Side-chain changes in a minibinder against an ABM domain-containing protein

The target is an ABM domain-containing protein from Pseudomonadota, or possibly one domain of it: MSDALEKRLLTLVEPTRLEQGAMQYHVHRDRYNLNLFVFYEVWRSKEDLENHLKQPYIQSFLKDRLSYIEGDMEITWLSMASSHPS

The starting design is a helical minibinder of 92 residues: SLFEKQKNKIRERQGGGPLPPKKFQKLFQRLVYLTTKVEDTKDEKKREKYKKELREVMEKLEKEVAKKSPKERKQYERIMKYNFEFAKEALQ

Predicted starting complex, target first:
């Protein structure tokens, strides 16, 4: 199940990176709980993220997520306190 | 814009290279869309039409990649790897 989830999540990466508003988009698998995945995302604006969530490939994933995910998705909104490395 | 310049710097530092040409981007976005339609369409007749279109786009992408240098080809194949695999699974 978790290897299938990893493959499915990886299908989101490159289409997302092609969206104008996606500055960074990374999928991580927890080193200790191999069933846990964490996204790190940087978006140009909140509107760009909202448009991303409306994309057909994202909506399709969200519709099917119960086949892959055993719990609720958690979203944490962060302000970047440090700058990007030069 | 400043955002596009920053995004390009991040891609360069991470070894991703420049953004692919717009023709490749449009074909890849269509691959992703058609894969979604094949997965989500219940009507068998409509789904088979989407499968035909998906196969055509996959062929066009392969032709576009084949035109590139070995280094560029490896980059483009990396970009489309997981979505191509997903598309192949949807076609089965």
């Amino acid at each position: 199940m978790s290897d299938a989830l990893e493959k499915r999540l990886l299908t989101l990466v490159e289409p997302t990176r092609l969206e104008q508003g996606a500055m960074q988009y990374h999928v991580h698998r927890d080193r200790y709980n191999l069933n846990l995945f964490v996204f790190y995302e940087v978006w140009r604006s909140k509107e760009d993220l909202e448009n991303h969530l409306k994309q057909p490939y994202i909506q399709s994933f969200l519709k099917d997520r119960l086949s892959y995910i055993e719990g609720d998705m958690e979203i944490t909104w962060l302000s970047m306190a440090s700058s990007h490395p030069s | 814009s400043l955002f596009e310049k920053q995004k390009n710097k991040i891609r360069e530092r991470q070894g991703g290279g420049p953004l692919p040409p717009k023709k490749f981007q449009k074909l890849f976005q269509r691959l992703v869309y058609l894969t979604t339609k094949v997965e989500d369409t219940k009507d068998e007749k409509k789904r088979e039409k989407y499968k035909k279109e998906l196969r055509e786009v996959m062929e066009k992408l392969e032709k576009e990649v084949a035109k590139k240098s070995p280094k560029e080809r490896k980059q483009y194949e990396r970009i489309m790897k997981y979505n191509f695999e997903f598309a192949k699974e949807a076609l089965q």

The site is largely helical. One stretch of the target presents Thr11, Glu14, Pro15, Arg17 and Leu18, then turns through a loop into a strand bearing Met23 and Gln24. Another helical stretch supplies Pro56, Tyr57, Ser60 and Asp64. All structures and binding changes described here come from a computational model, and none was measured in the lab.

In the binder's first helix, Phe3 rests on target Met23, and Lys7 hydrogen-bonds to the backbone of target Arg17, Glu19 and Ala22. In the second, binder Phe28 and Val32 cover the surface around target Pro15. In the fourth, binder Tyr82, Asn83 and Phe86 gather around target Thr11. Each variant is made from the best design so far, called the parent, and compared with it.

Ile10Gln and Arg13Ile, both in the first helix, are predicted to leave the complex about as stable as before. Binder Gln10 lies against target Met23 and hydrogen-bonds to target His84, and binder Gln14 gains a bond to the Met23 backbone. Binder Ile13, however, cannot make the arginine's bonds to the backbone of target Pro85 and Ser86. Gains and losses may cancel, and the parent stays.

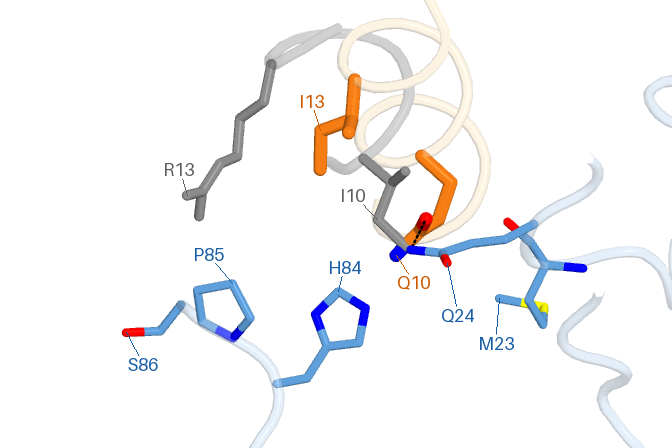
Ile10Gln and Arg13Ile, with old side chains in gray, new ones in orange, and target Met23, Gln24, His84, Pro85 and Ser86 in blue. The close-ups each come from a single predicted structure, whose polar contacts are dashed; the text counts only contacts that most of the models share.

Of the parent and the Asn83Gln variant, the better predicted binder is the parent. Binder Asn83 hydrogen-bonds to the backbone of target Thr11 and fits against Thr11 and Pro15. Glutamine offers the same amide one carbon farther out, yet loses the bond and only grazes both residues. This suggests that reach matters here as well as polarity.

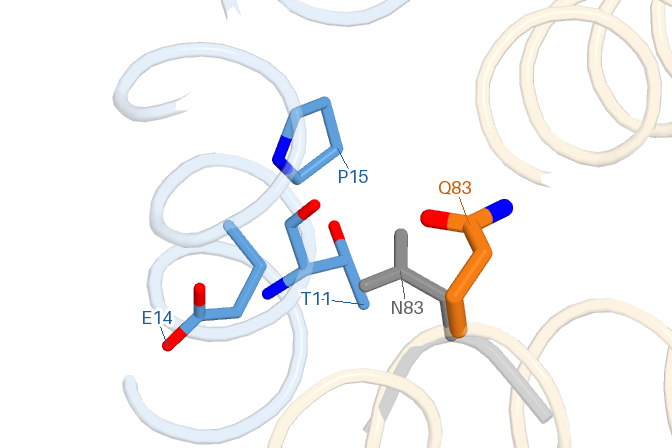
Asn83Gln beside target Thr11, Glu14 and Pro15.

If you make Phe3Glu, predicted binding goes up. The ring's contact with target Met23 disappears, and the glutamate only brushes target Gln20. Farther along the helix, though, binder Gln14 gains a hydrogen bond to the backbone of target Met23 and a contact with target Gln24. The benefit may therefore be indirect, through how the helix settles. This variant becomes the parent.

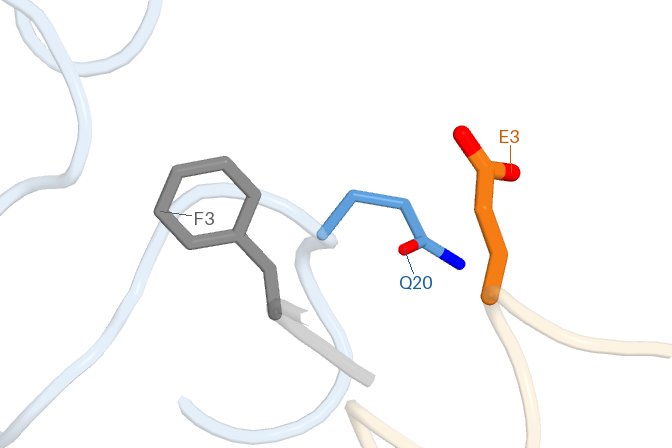
Phe3Glu near target Gln20, with the old binder laid onto the new pose.

With Lys7Ser, Arg11Tyr and Gln29Glu, the binder is expected to bind far less avidly. The model finds no reliable placement for it, so we can reason only from the parent. Serine is probably too short for the bonds that binder Lys7 makes to the target backbone, and tyrosine cannot replace the salt bridge from binder Arg11 to target Glu14. Binder Gln29 only skims target Leu18, but the three effects cannot be separated.

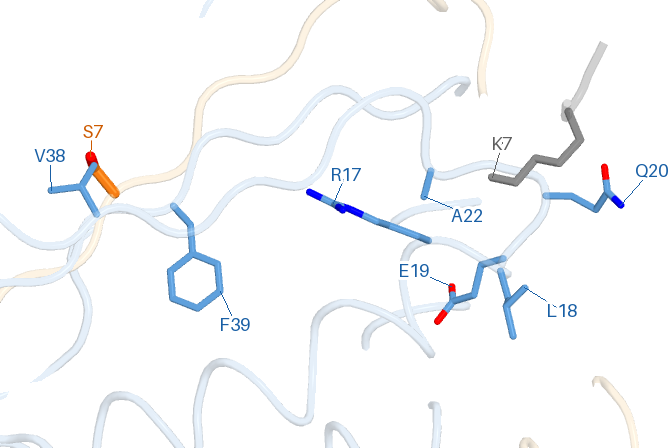
Lys7Ser laid onto the parent's pose, near target Arg17, Leu18, Glu19, Gln20 and Ala22.

Gln14Met, Phe28Leu and Tyr33Leu together destabilize the modelled complex. In the parent, binder Gln14 hydrogen-bonds to target Arg17 and to the backbone of target Met23 and Tyr25, whereas methionine finds no lasting contact. In the second helix, binder Leu28 no longer reaches target Leu18, while Leu33 adds a contact with target Tyr57. The whole binder shifts as well, so the cost may be spread over several positions.

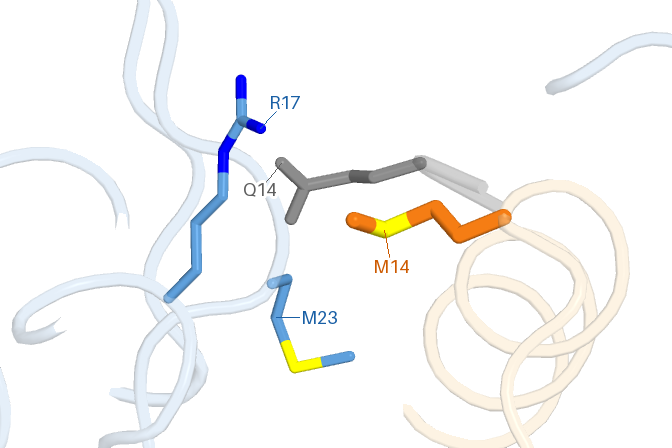
Gln14Met near target Arg17 and Met23, with the old binder laid onto the new pose.

Between the parent and the Arg13Lys variant, the prediction favors the parent. Binder Arg13 has only glancing contact with target His84, Pro85 and Ser86. Lysine keeps the charge but loses even that, and binder Gln14 comes away from target Gln24. These small differences explain the result only in part.

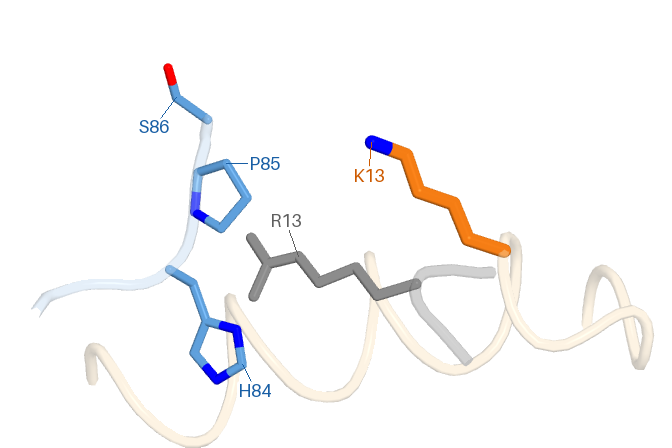
Arg13Lys beside target His84, Pro85 and Ser86.

If you make Lys7Val, Arg11Asp and Ile79His, predicted binding goes down sharply. Valine's side chain cannot hydrogen-bond to the target backbone and ends up against target His28 as the binder shifts. Aspartate reverses the charge that paired with target Glu14. Binder His79 does hydrogen-bond to Glu14, but this apparently cannot make up for a first helix that loses contacts with target Arg17 and Met23.

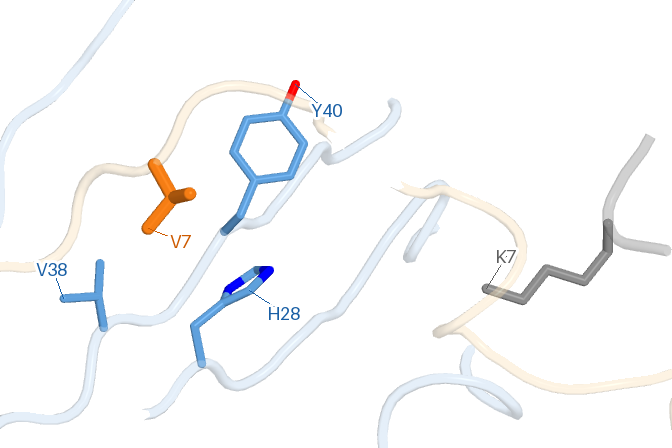
Lys7Val near target His28, Val38 and Tyr40, with the old binder laid onto the new pose.

With Arg11Tyr and Asn83Trp, the binder is predicted to bind much less avidly. No trustworthy arrangement of the complex emerges, so the new contacts are unknown. Bulky rings replace the side chains that bond to target Glu14 and the Thr11 backbone, plausibly loosening two helices at once.

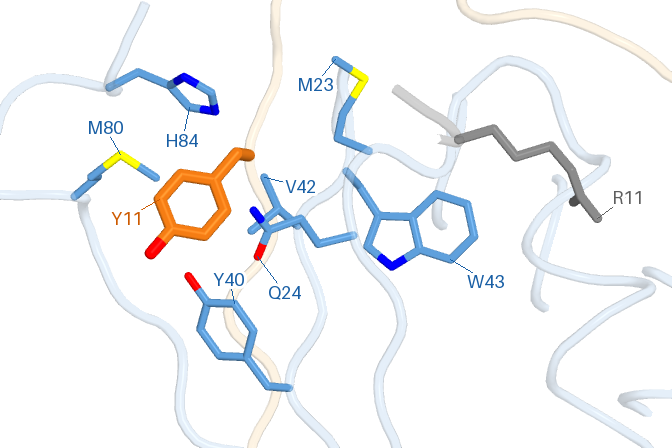
Arg11Tyr laid onto the parent's pose, with target residues including Met23, Gln24, Tyr40 and Trp43.

Lys7Glu with Phe28Tyr strongly destabilizes the computed complex. Binder Tyr28 still covers target Glu14, Pro15 and Leu18, but binder Glu7 holds nothing, and the binder shifts. Lysine can donate hydrogen bonds to backbone carbonyls, which a carboxylate would repel. That makes position 7 the likelier cause, although the pair does not isolate it.

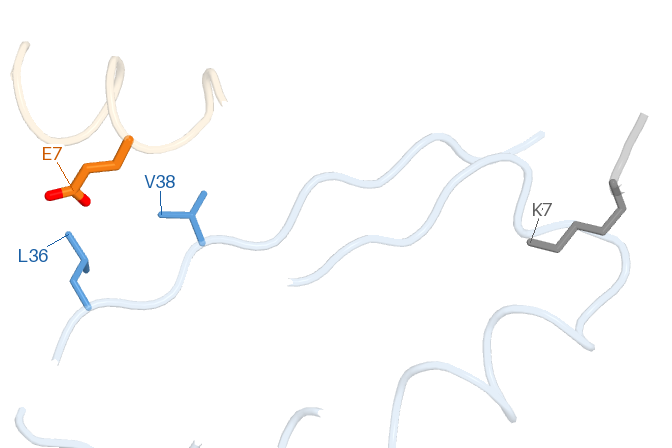
Lys7Glu with target Leu36 and Val38, the old binder laid onto the new pose.

Of the parent and the variant carrying Gln14Leu, Gly16Leu and Glu39Arg, the better predicted binder is the variant. Binder Leu14 gives up the glutamine's hydrogen bonds, but Leu16, in the following loop, now leans on target Arg17. In the second helix, binder Arg39 forms a salt bridge with target Asp64 where glutamate had no partner, despite lying near the like charge of target Arg8. Binder Glu3 also pairs with target Arg44, and binder Ile10 and Pro20 settle on target Gln24 and Leu18, respectively. The gains seem to outweigh the lost bonds, and all three changes are carried forward.

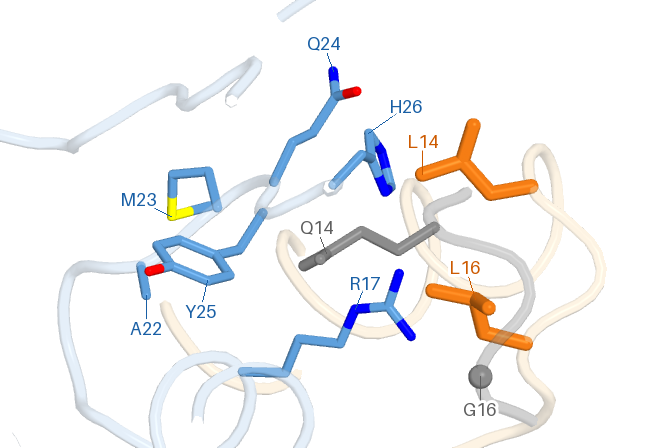
Gln14Leu and Gly16Leu beside target Arg17 and Ala22 through His26.

If you make Phe28Tyr, Ile79Ala and Asn83Tyr, computed binding falls steeply. All three positions keep their target neighbors, so contact alone is a poor guide. Binder Tyr83 lacks the bond to the backbone of target Thr11, Ala79 offers less surface to target Glu14, and Tyr28 brings a hydroxyl to a partly nonpolar patch. Any of these could contribute.

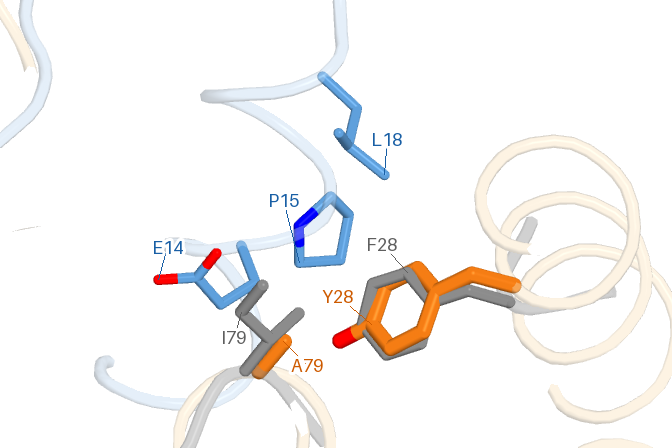
Phe28Tyr and Ile79Ala beside target Glu14, Pro15 and Leu18.

With Leu14Ala, Asp40Asn and Phe86Tyr, the binder is expected to hold the target far less avidly. Alanine loses the leucine's light touch on the target strand. Binder Asn40 hydrogen-bonds to target Asp64 instead of Ser60, and binder Tyr86 lies against target Lys7 instead of Arg8. The binder shifts, and its Arg39 loses the salt bridge to target Asp64. Modest substitutions can evidently combine to rearrange an interface.

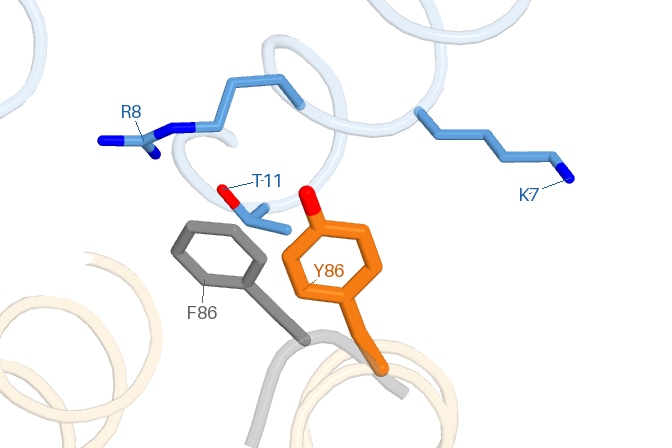
Phe86Tyr beside target Lys7, Arg8 and Thr11.

Asn83Leu is predicted to destabilize the complex. Leucine is close to asparagine in size and keeps the contacts with target Thr11 and Pro15, but its side chain cannot bond to the Thr11 backbone. Read alongside the glutamine variant, this points to a need for both the amide and its short reach.

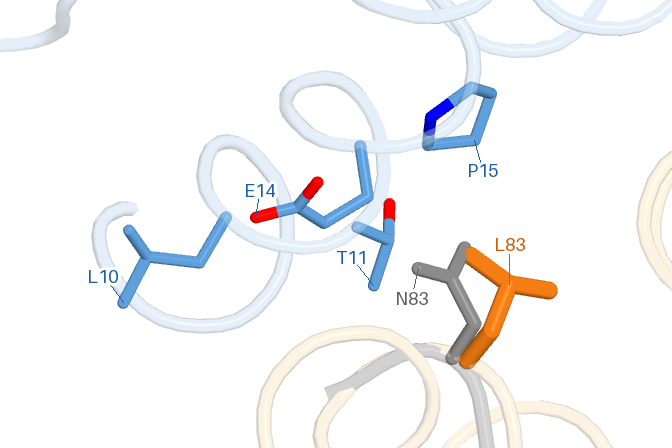
Asn83Leu beside target Leu10, Thr11, Glu14 and Pro15.

Between the parent and the variant with Gln6Glu and Glu85Trp, the variant is the stronger predicted binder. Neither original residue has a lasting contact with the target. Binder Glu6 now lies on target Met23 and forms a salt bridge with target Arg44, while binder Trp85, in the fourth helix, spreads its ring over target Lys7 and Thr11. Either or both may account for the gain, and this variant becomes the parent.

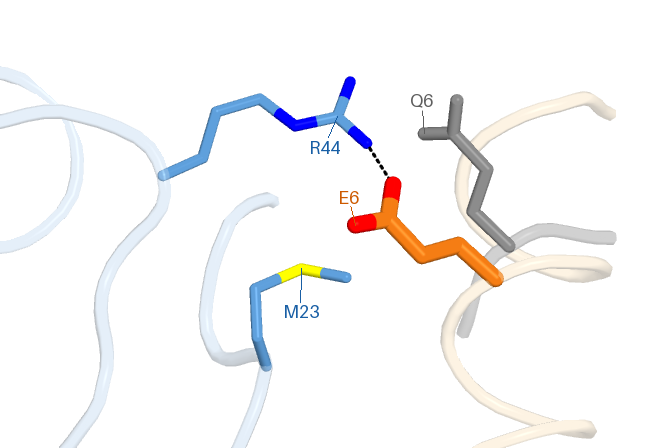
Gln6Glu beside target Met23 and Arg44.

If you make Ile10Phe and Leu19His, modelled binding goes down. Binder Phe10 keeps target Gln24 and adds His84, and binder His19 skims target Arg17 and Leu18 much as leucine does. Meanwhile binder Glu6 loses target Met23 and Arg44, and binder Glu3 loses a bond to the backbone of target Gly21. The larger ring may be nudging the start of the helix out of place.

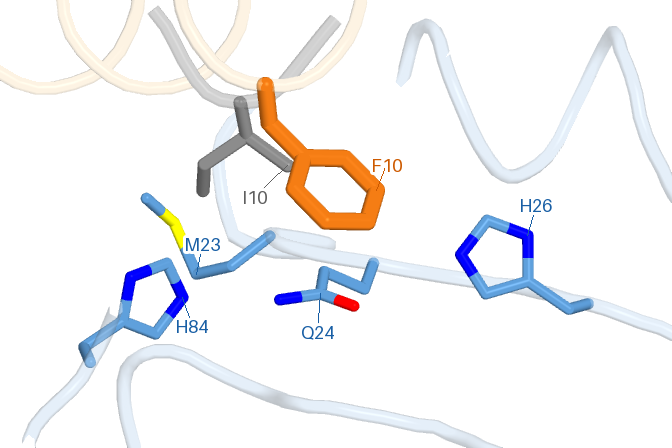
Ile10Phe beside target Met23, Gln24, His26 and His84.

With Tyr82Ile, the binder is predicted to bind far less avidly. Isoleucine still meets target Leu10 and Thr11, but in the first helix binder Glu3 and Glu6 both leave target Met23, and the bond to target Gly21 goes too. Perhaps the flat ring helps set the binder's angle in a way that a branched side chain cannot. The local contacts do not explain so large a drop.

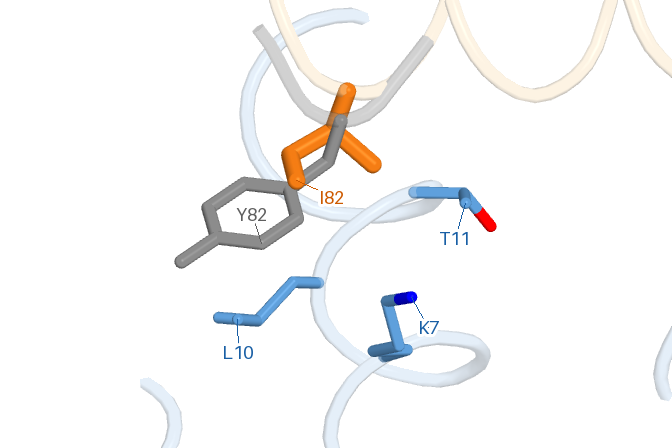
Tyr82Ile beside target Lys7, Leu10 and Thr11.

Glu3Arg with Leu19Trp destabilizes the predicted complex. At binder position 3, a salt bridge with target Arg44 becomes a meeting of two positive charges, and the contacts with target Gly21 and Met23 disappear. Binder Trp19 sits more fully on target Arg17 and Leu18 than leucine does, but any benefit is probably outweighed by the charge reversal.

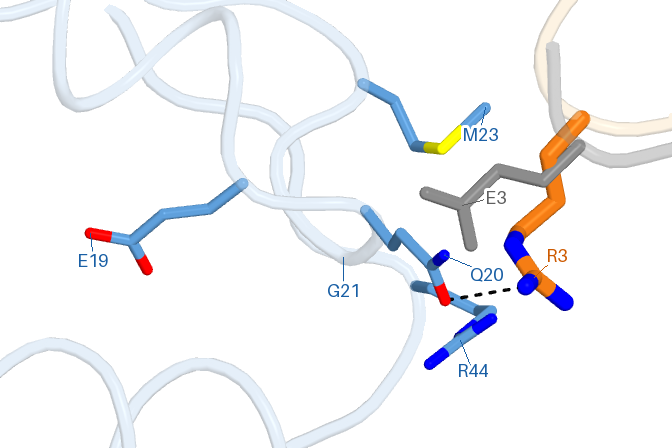
Glu3Arg beside target Glu19, Gln20, Gly21, Met23 and Arg44.

Of the parent and the variant with Ile79Tyr and Phe86Asn, the parent is expected to bind better. Binder Tyr79 keeps target Glu14 and reaches Leu18, and binder Arg78 gains a salt bridge to Glu14, though close to the positive target Arg17. The small, polar binder Asn86 keeps target Thr11 but loses Arg8. Removing the ring there may cost more than the new contacts return.

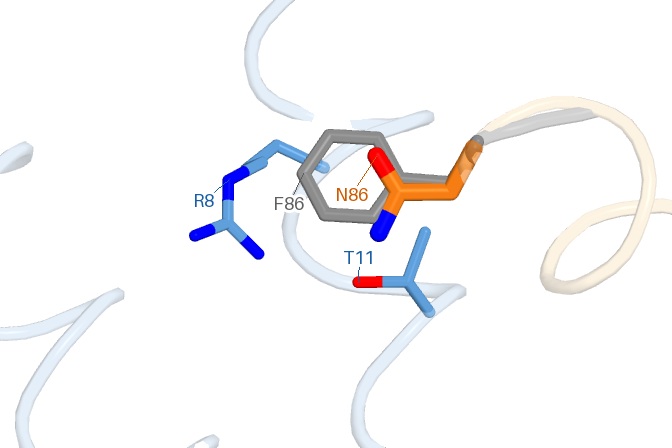
Phe86Asn beside target Arg8 and Thr11.

If you make Arg13Tyr, predicted binding stays about level. In this parent, binder Arg13 only grazes target Ser86, so little seems lost when tyrosine makes no lasting contact. Binder Glu6 also loses its salt bridge with target Arg44, which suggests that this bridge is dispensable here. The parent is kept.

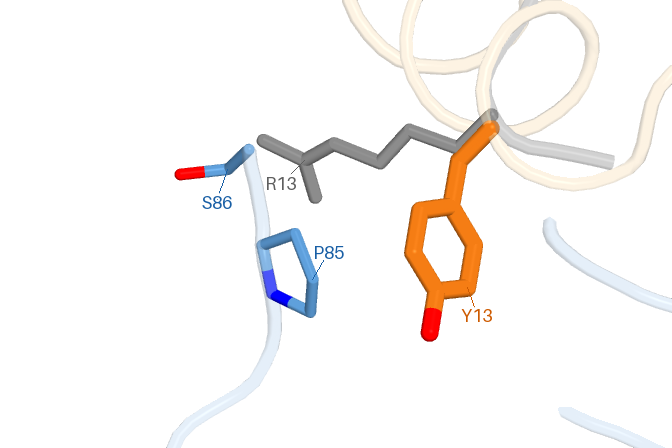
Arg13Tyr beside target Pro85 and Ser86.

The best design overall carries Phe3Glu, Gln6Glu, Gln14Leu, Gly16Leu, Glu39Arg and Glu85Trp. It is predicted to bind far better than the starting design, and its interface is modelled with confidence.

Its sequence is: SLEEKEKNKIRERLGLGPLPPKKFQKLFQRLVYLTTKVRDTKDEKKREKYKKELREVMEKLEKEVAKKSPKERKQYERIMKYNFWFAKEALQ

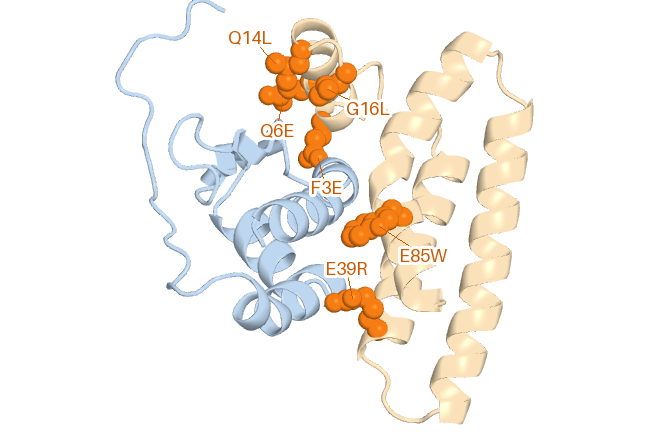
The whole final complex, with the target in pale blue, the binder in pale orange, and side chains that differ from the start as orange spheres.

For this target, the predictions favor a nonpolar cover over the helix bearing Thr11, Pro15 and Leu18, held in place by precise hydrogen bonds. The clearest evidence, from single changes, is for tyrosine over isoleucine at binder position 82 and for the short amide of asparagine at 83. Grouped changes suggest, less directly, keeping binder Phe28 and Phe86 for their rings, Lys7 for its bonds to the target backbone, and Arg11 for its positive charge.

Around that core, the predictions favor glutamate at binder position 3, near target Arg44. They also favor binder Glu6 with Trp85, and Leu14 with Leu16 and Arg39, sets that add nonpolar contact and pair charges with target Arg44 and Asp64. They argue against a longer or nonpolar side chain at binder position 83, and against lysine at 13, although other replacements there are tolerated. With less certainty, they also argue against reversing the charge at binder positions 3, 7 or 11, and against adding bulk at 10, where a new contact can come at the expense of those already made.